Designing a small helical binder against a ribonuclease P protein

A binder for this site has to cover exposed hydrophobic side chains while accommodating the lysines, arginines and bare backbone around them. The target is the ribonuclease P protein component from Candidatus Uhrbacteria, and the binder is a 75-residue helical miniprotein. Binding changes reflect a computer's assessment of each variant, so structures and outcomes alike are computed rather than measured.

Target: MLTRPHRLTATKDIEKVWKRGHYFSTPVFGLKILRTGAPVSRFAVVAGLQVHKRAVKRNLAKRRIREALRKHIMSIAPGFDSVITARAPIVGKSYAEIEETLVWALHKVGLLI

Starting binder: QEYSNYTKEELEMFIEIMIDILLDNDEDELLKKLKKNKKSFKRFLRSIGFTNYSKKQLSEIYKKFLKFAKIYEEQ

Backbone model:
């Protein structure tokens, strides 16, 4: 679970990222990123019905993405709000594959320090 | 907060995201309030920057909101 300073929770802030953020696509999730200049970076992780009809599968996908973020949080540059939206192919992936994809995506968009 | 830049599909996607986020953040009481009162739902949309929509669009958005809220809460 992400620590509270790194949680993007306010729907107004999430709407700004979703509307204005830079989009980066991976096979297993989409990533929307908005520069804020704030001292910490924050993440929201979502998984809709298109990921899976069963809530347990959607919640597992969200938990795995959040765990990967938590493991690497000290390597993530400050000053960004991001929304990560799971995609259906994530259901068939291992945790290691999800983590690798996340680290690769963060590197590609310039969020790794 | 431009509503004119959203397709119907984009707006429906954001509504689903909003419900998932509210439930994930333990905002169940807010979600319940929005489900009971279209006026409160309109006010909430305004507070997060969704202001440029017709009465017809608002009714369509609200119907979709109610459908998704019920699905997500029952799961």
């Amino acid at each position: 679970m992400l620590t509270r300073p790194h949680r993007l929770t306010a729907t107004k802030d999430i709407e700004k990222v979703w509307k204005r953020g830079h989009y980066f696509s991976t096979p297993v999730f989409g990533l929307k990123i908005l520069r804020t200049g704030a001292p910490v970076s924050r993440f929201a992780v979502v998984a809709g019905l298109q990921v899976h009809k069963r809530a347990v599968k959607r919640n597992l996908a969200k938990r795995r993405i959040r765990e990967a973020l938590r493991k690497h949080i000290m390597s993530i540059a400050p000053g960004f709000d991001s929304v990560i939206t799971a995609r259906a192919p994530i259901v068939g992936k291992s945790y290691a594959e999800i983590e690798e994809t996340l680290v690769w995506a963060l590197h590609k968009v310039g969020l790794l320090i | 907060q431009e509503y004119s830049n959203y397709t119907k599909e984009e707006l429906e996607m954001f509504i689903e995201i909003m419900i998932d986020i509210l439930l994930d953040n333990d905002e169940d009481e807010l979600l319940k309030k929005l489900k009971k009162n279209k006026k409160s739902f309109k006010r909430f949309l305004r507070s997060i920057g969704f202001t440029n929509y017709s009465k017809k669009q608002l009714s369509e958005i609200y119907k979709k909101f109610l459908k998704f809220a019920k699905i997500y809460e029952e799961q």

Each variant is built on the incumbent, the best design so far, and compared with it. Mutated residues always belong to the binder, and the partners they touch belong to the target.

The first variant has glycine in place of Ser4, serine in place of Thr7 and isoleucine in place of Lys42, none of which holds a steady target contact. Predicted binding is stronger, and this becomes the incumbent. The new residues make no steady contact either, so any effect is probably indirect, though the binder's Phe14 now reaches the target's Thr11, and its Gln75 reaches Ala55.

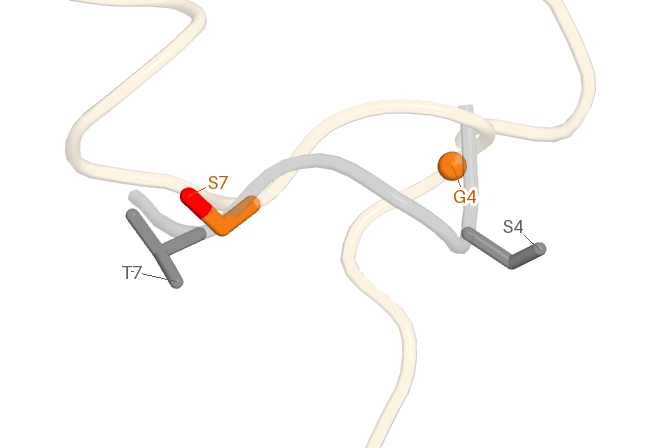
Glycine in place of Ser4 and serine in place of Thr7, old binder overlaid on the new pose, with old side chains gray, new ones orange and no target residue (blue elsewhere) near enough to draw. Each close-up shows one of several predicted models, with close polar atoms joined by dashes; only those that persist from model to model count as bonds in the text.

Next come aspartate in place of Glu10, alanine in place of Leu11, glutamate in place of Asp24 and isoleucine in place of Phe44. Glu10 rests on Trp18, Leu11 has no steady partner, Asp24 pairs with Lys62 and Arg66, and Phe44 meets Thr11. Predicted binding is far weaker, with no reliable placement of the binder. Both acids keep their charge, so reach or lost packing may matter.

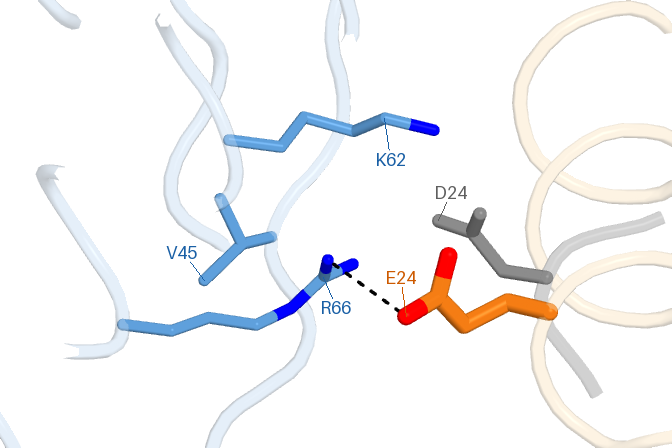
Glutamate in place of Asp24, with the target's Val45, Lys62 and Arg66.

Asparagine goes in place of both Asp20 and Asp24, and valine in place of Phe68, which lies against Leu49. Both aspartates form salt bridges to Lys62; Asp20 also bonds to Ala47's backbone, and Asp24 to Arg66. The result is much weaker predicted binding. The amides still hydrogen-bond to the basic residues, while Val68 loses contact. Neutral bonds probably substitute poorly for charge pairs here.

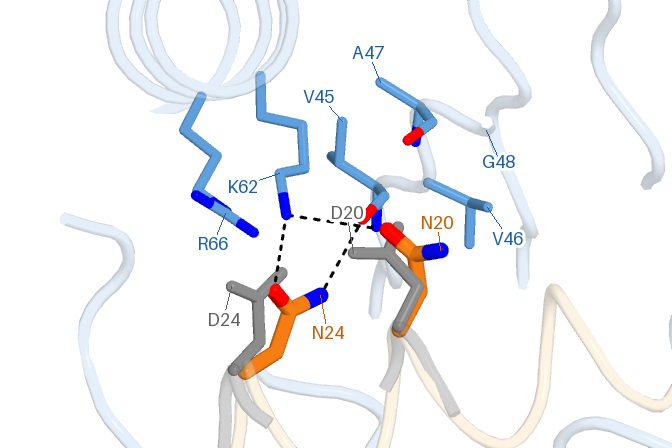
Asparagines in place of Asp20 and Asp24, beside target residues including Lys62 and Arg66.

Another variant puts leucine in place of Tyr6, glycine in place of Glu10 and methionine in place of Tyr72. Tyr6 hydrogen-bonds to Glu15 and covers Trp18 and Lys19, Glu10 touches Trp18, and Tyr72 lies along Gly48 and Leu49, bonding to the latter's backbone. Predicted binding weakens. Leu6 loses the Glu15 bond, Met72 keeps Leu49 and adds a backbone bond to Arg58, and Gly10 hardly reaches Trp18. Glycine may also loosen the first helix.

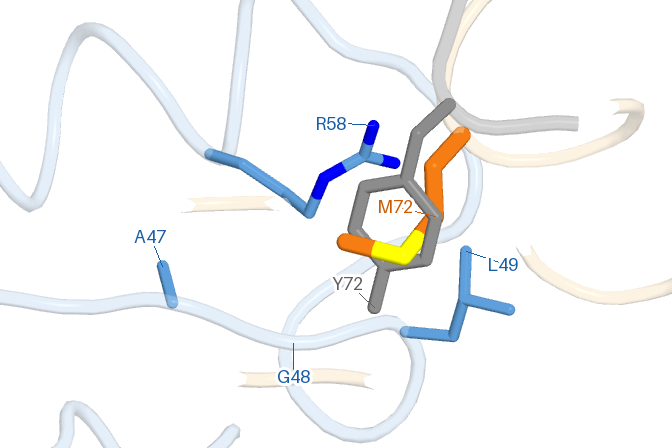
Methionine in place of Tyr72, with the target's Ala47, Gly48, Leu49 and Arg58.

Tyrosine in place of Asn5 and methionine in place of Ile21 come with asparagine in place of Tyr72 and aspartate in place of Gln75. The originals respectively graze Lys19, cover Ile14 and Val46, lie along Gly48 and Leu49, and touch Ala55. Binding is predicted to be far weaker. Tyr5 settles on Lys19, Asn72 bonds to Arg58 and Asp75 to Ala55's backbone, but Met21 misses Val46 and position 72 abandons Leu49. Polar gains may not repay the lost hydrophobic cover.

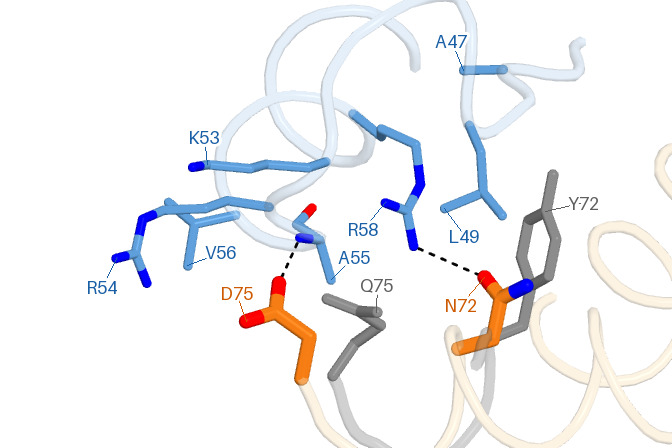
Aspartate in place of Gln75 and asparagine in place of Tyr72, near target residues including Leu49, Ala55 and Arg58.

We then have arginine in place of Tyr6, histidine in place of Phe14, phenylalanine in place of Asn25 and glutamine in place of Tyr72. Besides the tyrosines' contacts, this involves Phe14's seat among Thr11, Ile14, Glu15 and Trp18, and Asn25's bond to Thr9's backbone. Predicted binding drops sharply, leaving no dependable pose. Three aromatic packing residues have turned more polar, a plausible cause.

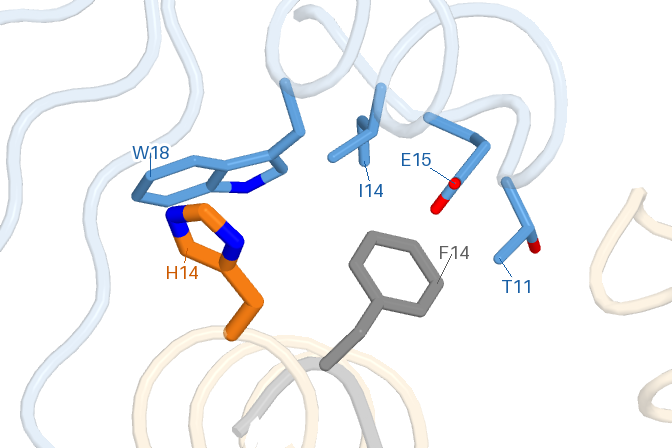
Histidine in place of Phe14, with the target's Thr11, Ile14, Glu15 and Trp18.

Around the target's Trp18 and Ile14, the next variant sets asparagine in place of Tyr6, tryptophan in place of Phe14, phenylalanine in place of Ile17 and tyrosine in place of Ile21. Both isoleucines also touch Val46. Predicted binding is much weaker and the docking uncertain. Three enlarged side chains on one helical face could overcrowd it.

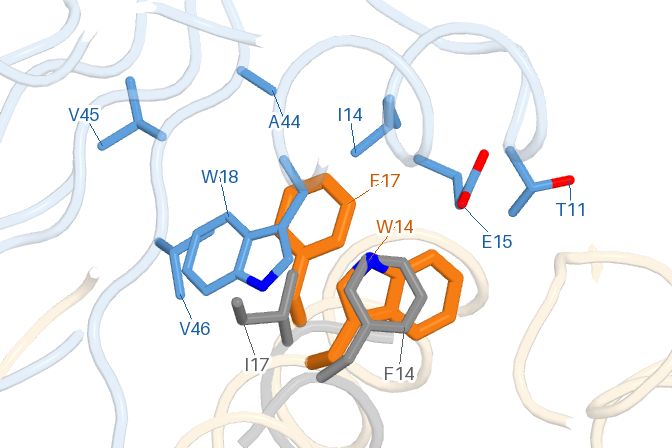
Tryptophan in place of Phe14 and phenylalanine in place of Ile17, near target residues including Ile14, Trp18 and Val46.

Tyrosine in place of Glu10 and arginine in place of Phe14 alter two neighbors of Trp18. With them come methionine in place of Ile48, which touches Thr11 and Lys12, and tryptophan in place of Gln75, beside Ala55. No convincing complex emerges, and predicted binding is far weaker. Burying arginine against Ile14 and Trp18 would be costly, though that change is not isolated.

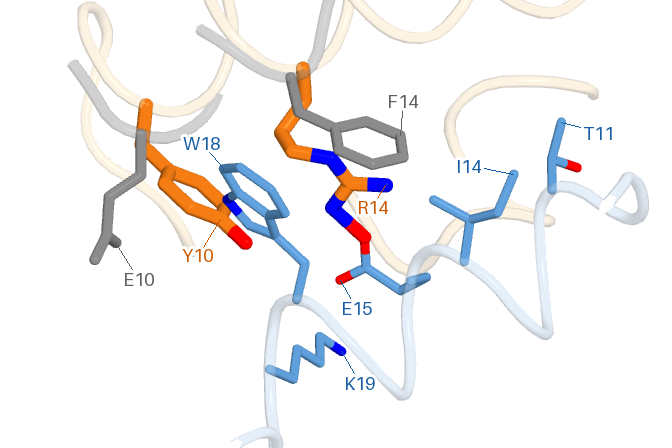
Arginine in place of Phe14 and tyrosine in place of Glu10, beside target residues including Ile14 and Trp18.

Now glutamine goes in place of Asn5, near Lys19, tyrosine in place of Asp20, the partner of Ala47 and Lys62, and methionine in place of Asn25, bonded to Thr9. Predicted binding falls steeply, with no trustworthy pose. Tyrosine cannot supply the salt bridge, nor methionine the amide's hydrogen bond.

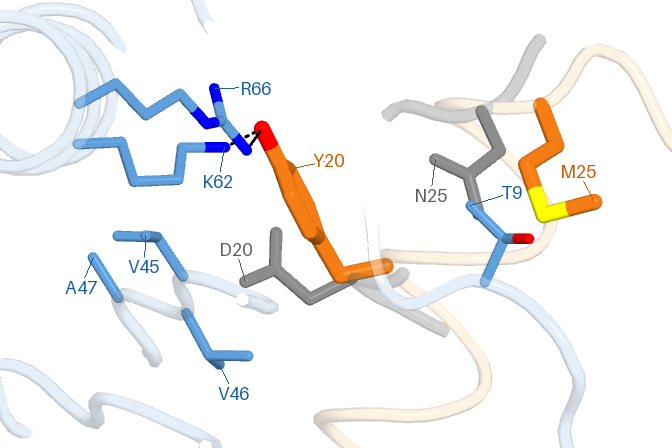
Tyrosine in place of Asp20 and methionine in place of Asn25, near target residues including Thr9, Ala47 and Lys62.

The following variant has valine in place of Ile21 (on Ile14 and Val46), tyrosine in place of Phe44 (on Thr11), methionine in place of Tyr72 (on Gly48 and Leu49) and asparagine in place of Gln75 (on Ala55). Predicted binding strengthens, and all four carry forward. Val21 keeps Ile14, Tyr44 hydrogen-bonds to Thr11, Met72 holds Leu49 while its backbone bonds to Arg58, and Asn75 pairs backbone to backbone with Ala55. Adding hydrogen bonds while retaining most packing may explain the gain.

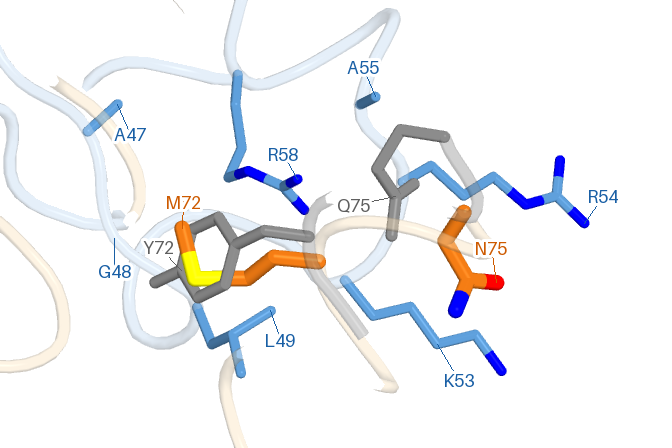
Methionine in place of Tyr72 and asparagine in place of Gln75, beside target residues including Leu49, Ala55 and Arg58.

On this incumbent, leucine in place of Tyr6, which contacts Glu15, Trp18 and Lys19, joins serine in place of Leu11 and glutamate in place of Lys63, neither a steady contact. Predicted binding is far weaker and the placement unreliable. The contacts explain little; losing Leu11 might disturb the binder's own fold.

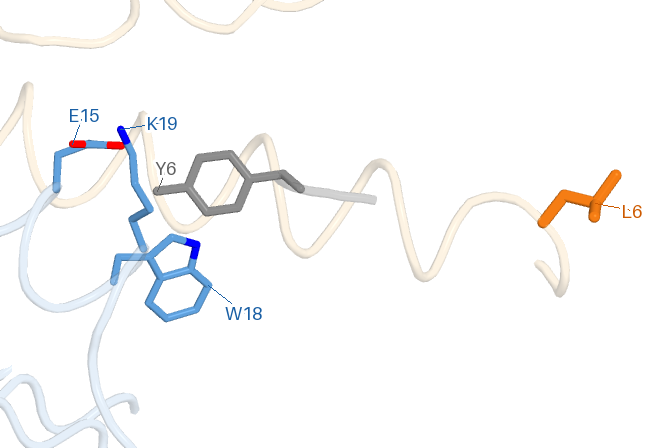
Leucine in place of Tyr6, overlaid on the earlier pose, with the target's Glu15, Trp18 and Lys19.

Leucine goes in place of both Glu10 and Met13, methionine in place of Leu22 and tryptophan in place of Phe68. Met13 rests on Trp18, while the others only brush Trp18, Thr11 and Leu49, respectively. Much weaker predicted binding follows, without a credible pose. Added hydrophobicity is evidently not enough, but no culprit can be singled out.

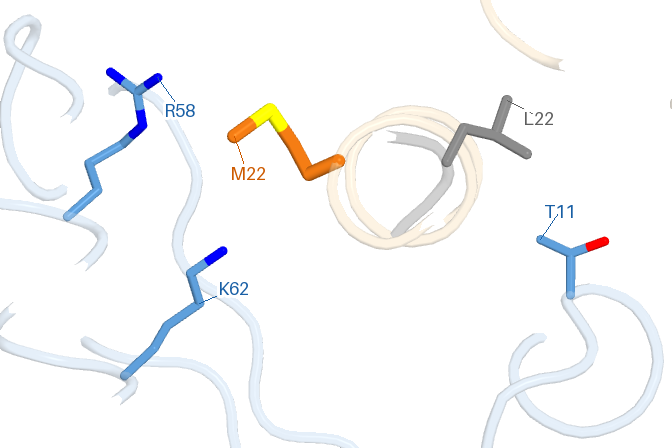
Methionine in place of Leu22, overlaid on the earlier pose, with the target's Thr11, Arg58 and Lys62.

Leucine in place of Tyr6, the partner of Glu15, Trp18 and Lys19, now accompanies leucine in place of Ile61, which has no steady contact, and valine in place of Phe68, which skims Leu49. Predicted binding is stronger, making this the incumbent. Leu6 still covers Trp18 and Lys19, Val68 meets Leu49, and Leu61 stays off the target. The binder's Met13 gains Gln50 and its Met72 leans on Arg58, suggesting a snugger fit. Leu6 and Val68 both appeared in variants predicted to be weaker, so context matters.

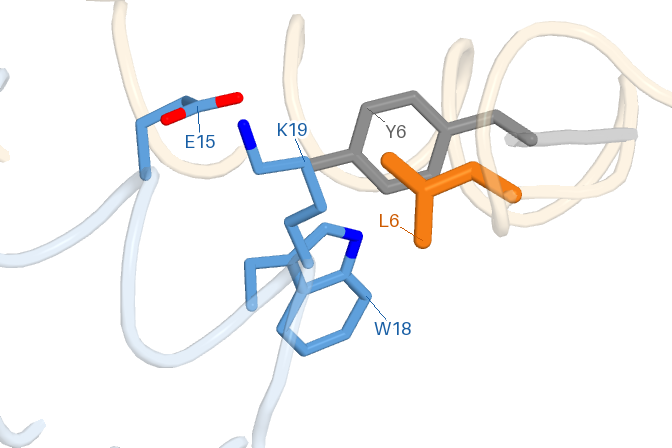
Leucine in place of Tyr6, with the target's Glu15, Trp18 and Lys19.

Tyrosine returns in place of Leu6 (on Trp18 and Lys19), with phenylalanine in place of both Met18 (grazing Thr11) and Asp20 (bonded to Ala47 and Lys62). Predicted binding is far weaker, and the pose is undetermined. Tyrosine was tolerated before, so suspicion falls on the phenylalanines, especially the one removing a salt bridge.

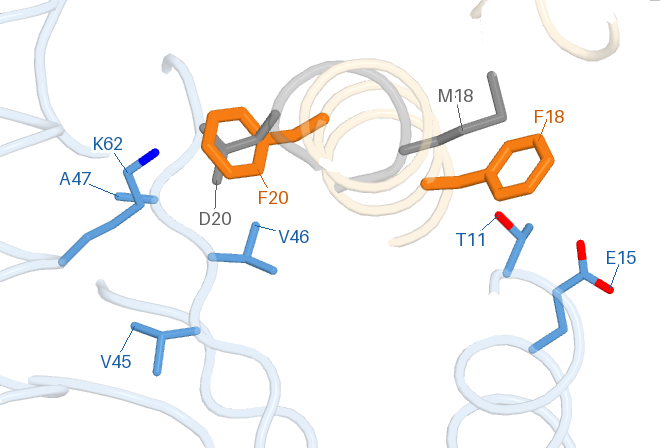
Phenylalanines in place of Asp20 and Met18, near target residues including Thr11, Ala47 and Lys62.

Next are aspartate in place of Leu6 (on Trp18 and Lys19), serine in place of Glu16 (bonded to Leu49's backbone) and asparagine in place of Phe50 (on Glu15). Predicted binding weakens greatly. Ser16 keeps the backbone bond and adds one to Gln50, but Asp6 loses contact and Asn50 only brushes Lys19. Lost packing along the target's helix is the likelier cause.

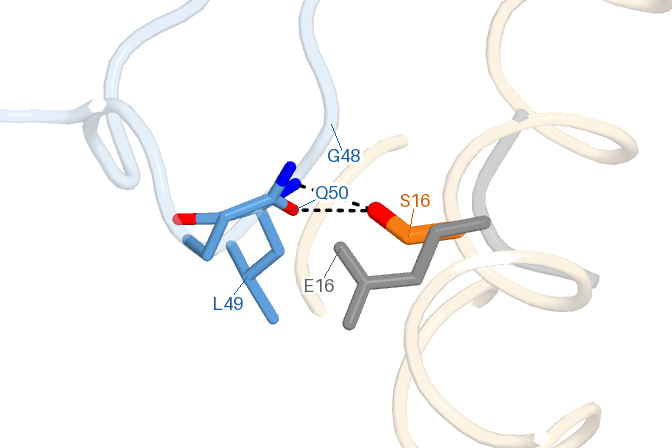
Serine in place of Glu16, with the target's Gly48, Leu49 and Gln50.

Phenylalanine in place of Asn5 and isoleucine in place of Asn25 change glancing contacts with Lys19 and Thr9. Lysine also goes in place of Glu10, backbone-bonded to Trp18, and of Phe14, seated on Ile14, Glu15 and Trp18. Predicted binding is much weaker, with no settled arrangement. Extra positive charge probably suits neither this hydrophobic patch nor so basic a target.

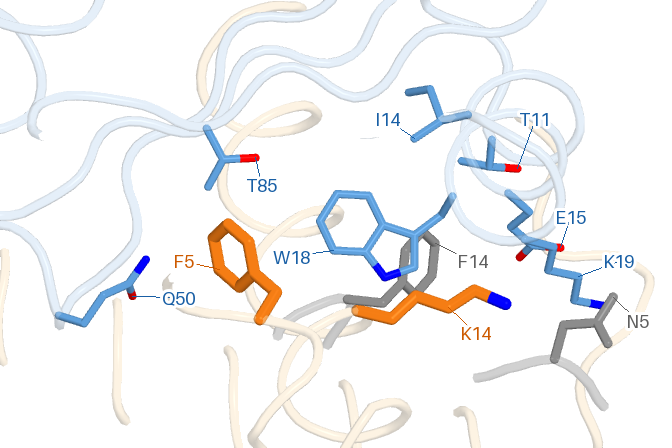
Lysine in place of Phe14 and phenylalanine in place of Asn5, near target residues including Ile14, Trp18 and Lys19.

Valine goes in place of both Leu6 (on Trp18 and Lys19) and Ile48 (on Thr11 and Lys12), aspartate in place of Glu16 (bonded to Leu49) and leucine in place of Gly49 (skimming Glu15 and Lys19). Predicted binding is far weaker. The binder shifts: Val6 loses contact, Asp16 bonds to Gln50's backbone, Val48 slides to Glu15, Trp18 and Lys19, and the new leucine only grazes Lys19. Shorter side chains or a stiffer loop may upset the register.

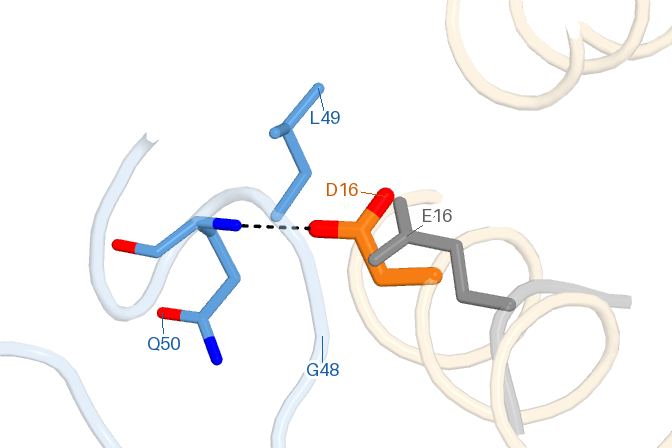
Aspartate in place of Glu16, with the target's Gly48, Leu49 and Gln50.

Tryptophan in place of both Leu6 (on Trp18 and Lys19) and Ile71 (on Leu49) arrives with serine in place of Asp24 (paired with Lys62 and Arg66) and methionine in place of Tyr44 (bonded to Thr11). Predicted binding is far weaker, with no reliable pose. Two polar anchors go while bulk is added, and either could be responsible.

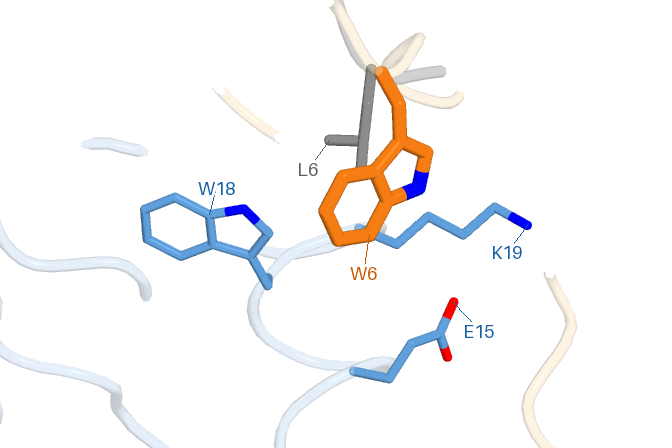
Tryptophan in place of Leu6, with the target's Glu15, Trp18 and Lys19.

The best design overall is therefore the variant that introduced Leu6, Leu61 and Val68 together. It also carries Gly4, Ser7, Val21, Ile42, Tyr44, Met72 and Asn75. Its modelled interface is confident, and its predicted binding is far stronger than the starting binder's.

Final binder: QEYGNLSKEELEMFIEIMIDVLLDNDEDELLKKLKKNKKSFIRYLRSIGFTNYSKKQLSELYKKFLKVAKIMEEN

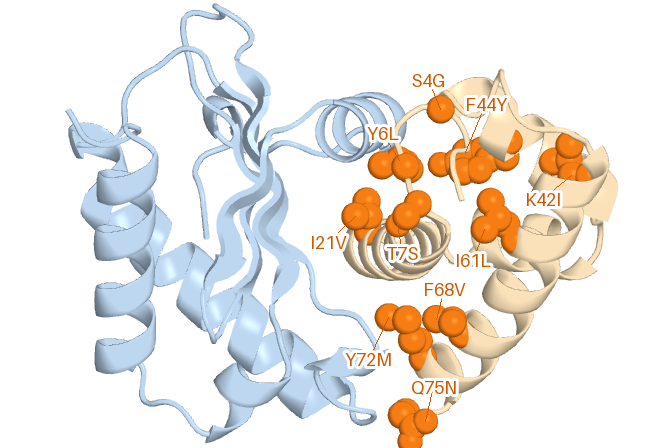
The final complex, target pale blue and binder pale orange, with side chains changed from the start as orange spheres.

The predictions favor a close hydrophobic cover over the target's Ile14, Trp18 and Val46, supplied by the binder's Met13, Phe14, Ile17 and Val21, with leucine or tyrosine at position 6. They favor aspartates at binder positions 20 and 24, facing the target's Lys62 and Arg66. The binder's Val68, Ile71 and Met72 surround the target's Leu49, whose backbone bonds to Glu16. At the edge, the binder's Tyr44 and Ile48 meet Thr11, and its Phe50 covers Glu15.

Mutations always came in groups, so individual preferences remain inferences. With that caveat, the predictions argue against removing either aspartate, putting polar or charged residues at position 14, crowding the first helix with larger aromatics, or trading hydrophobic packing for extra hydrogen bonds.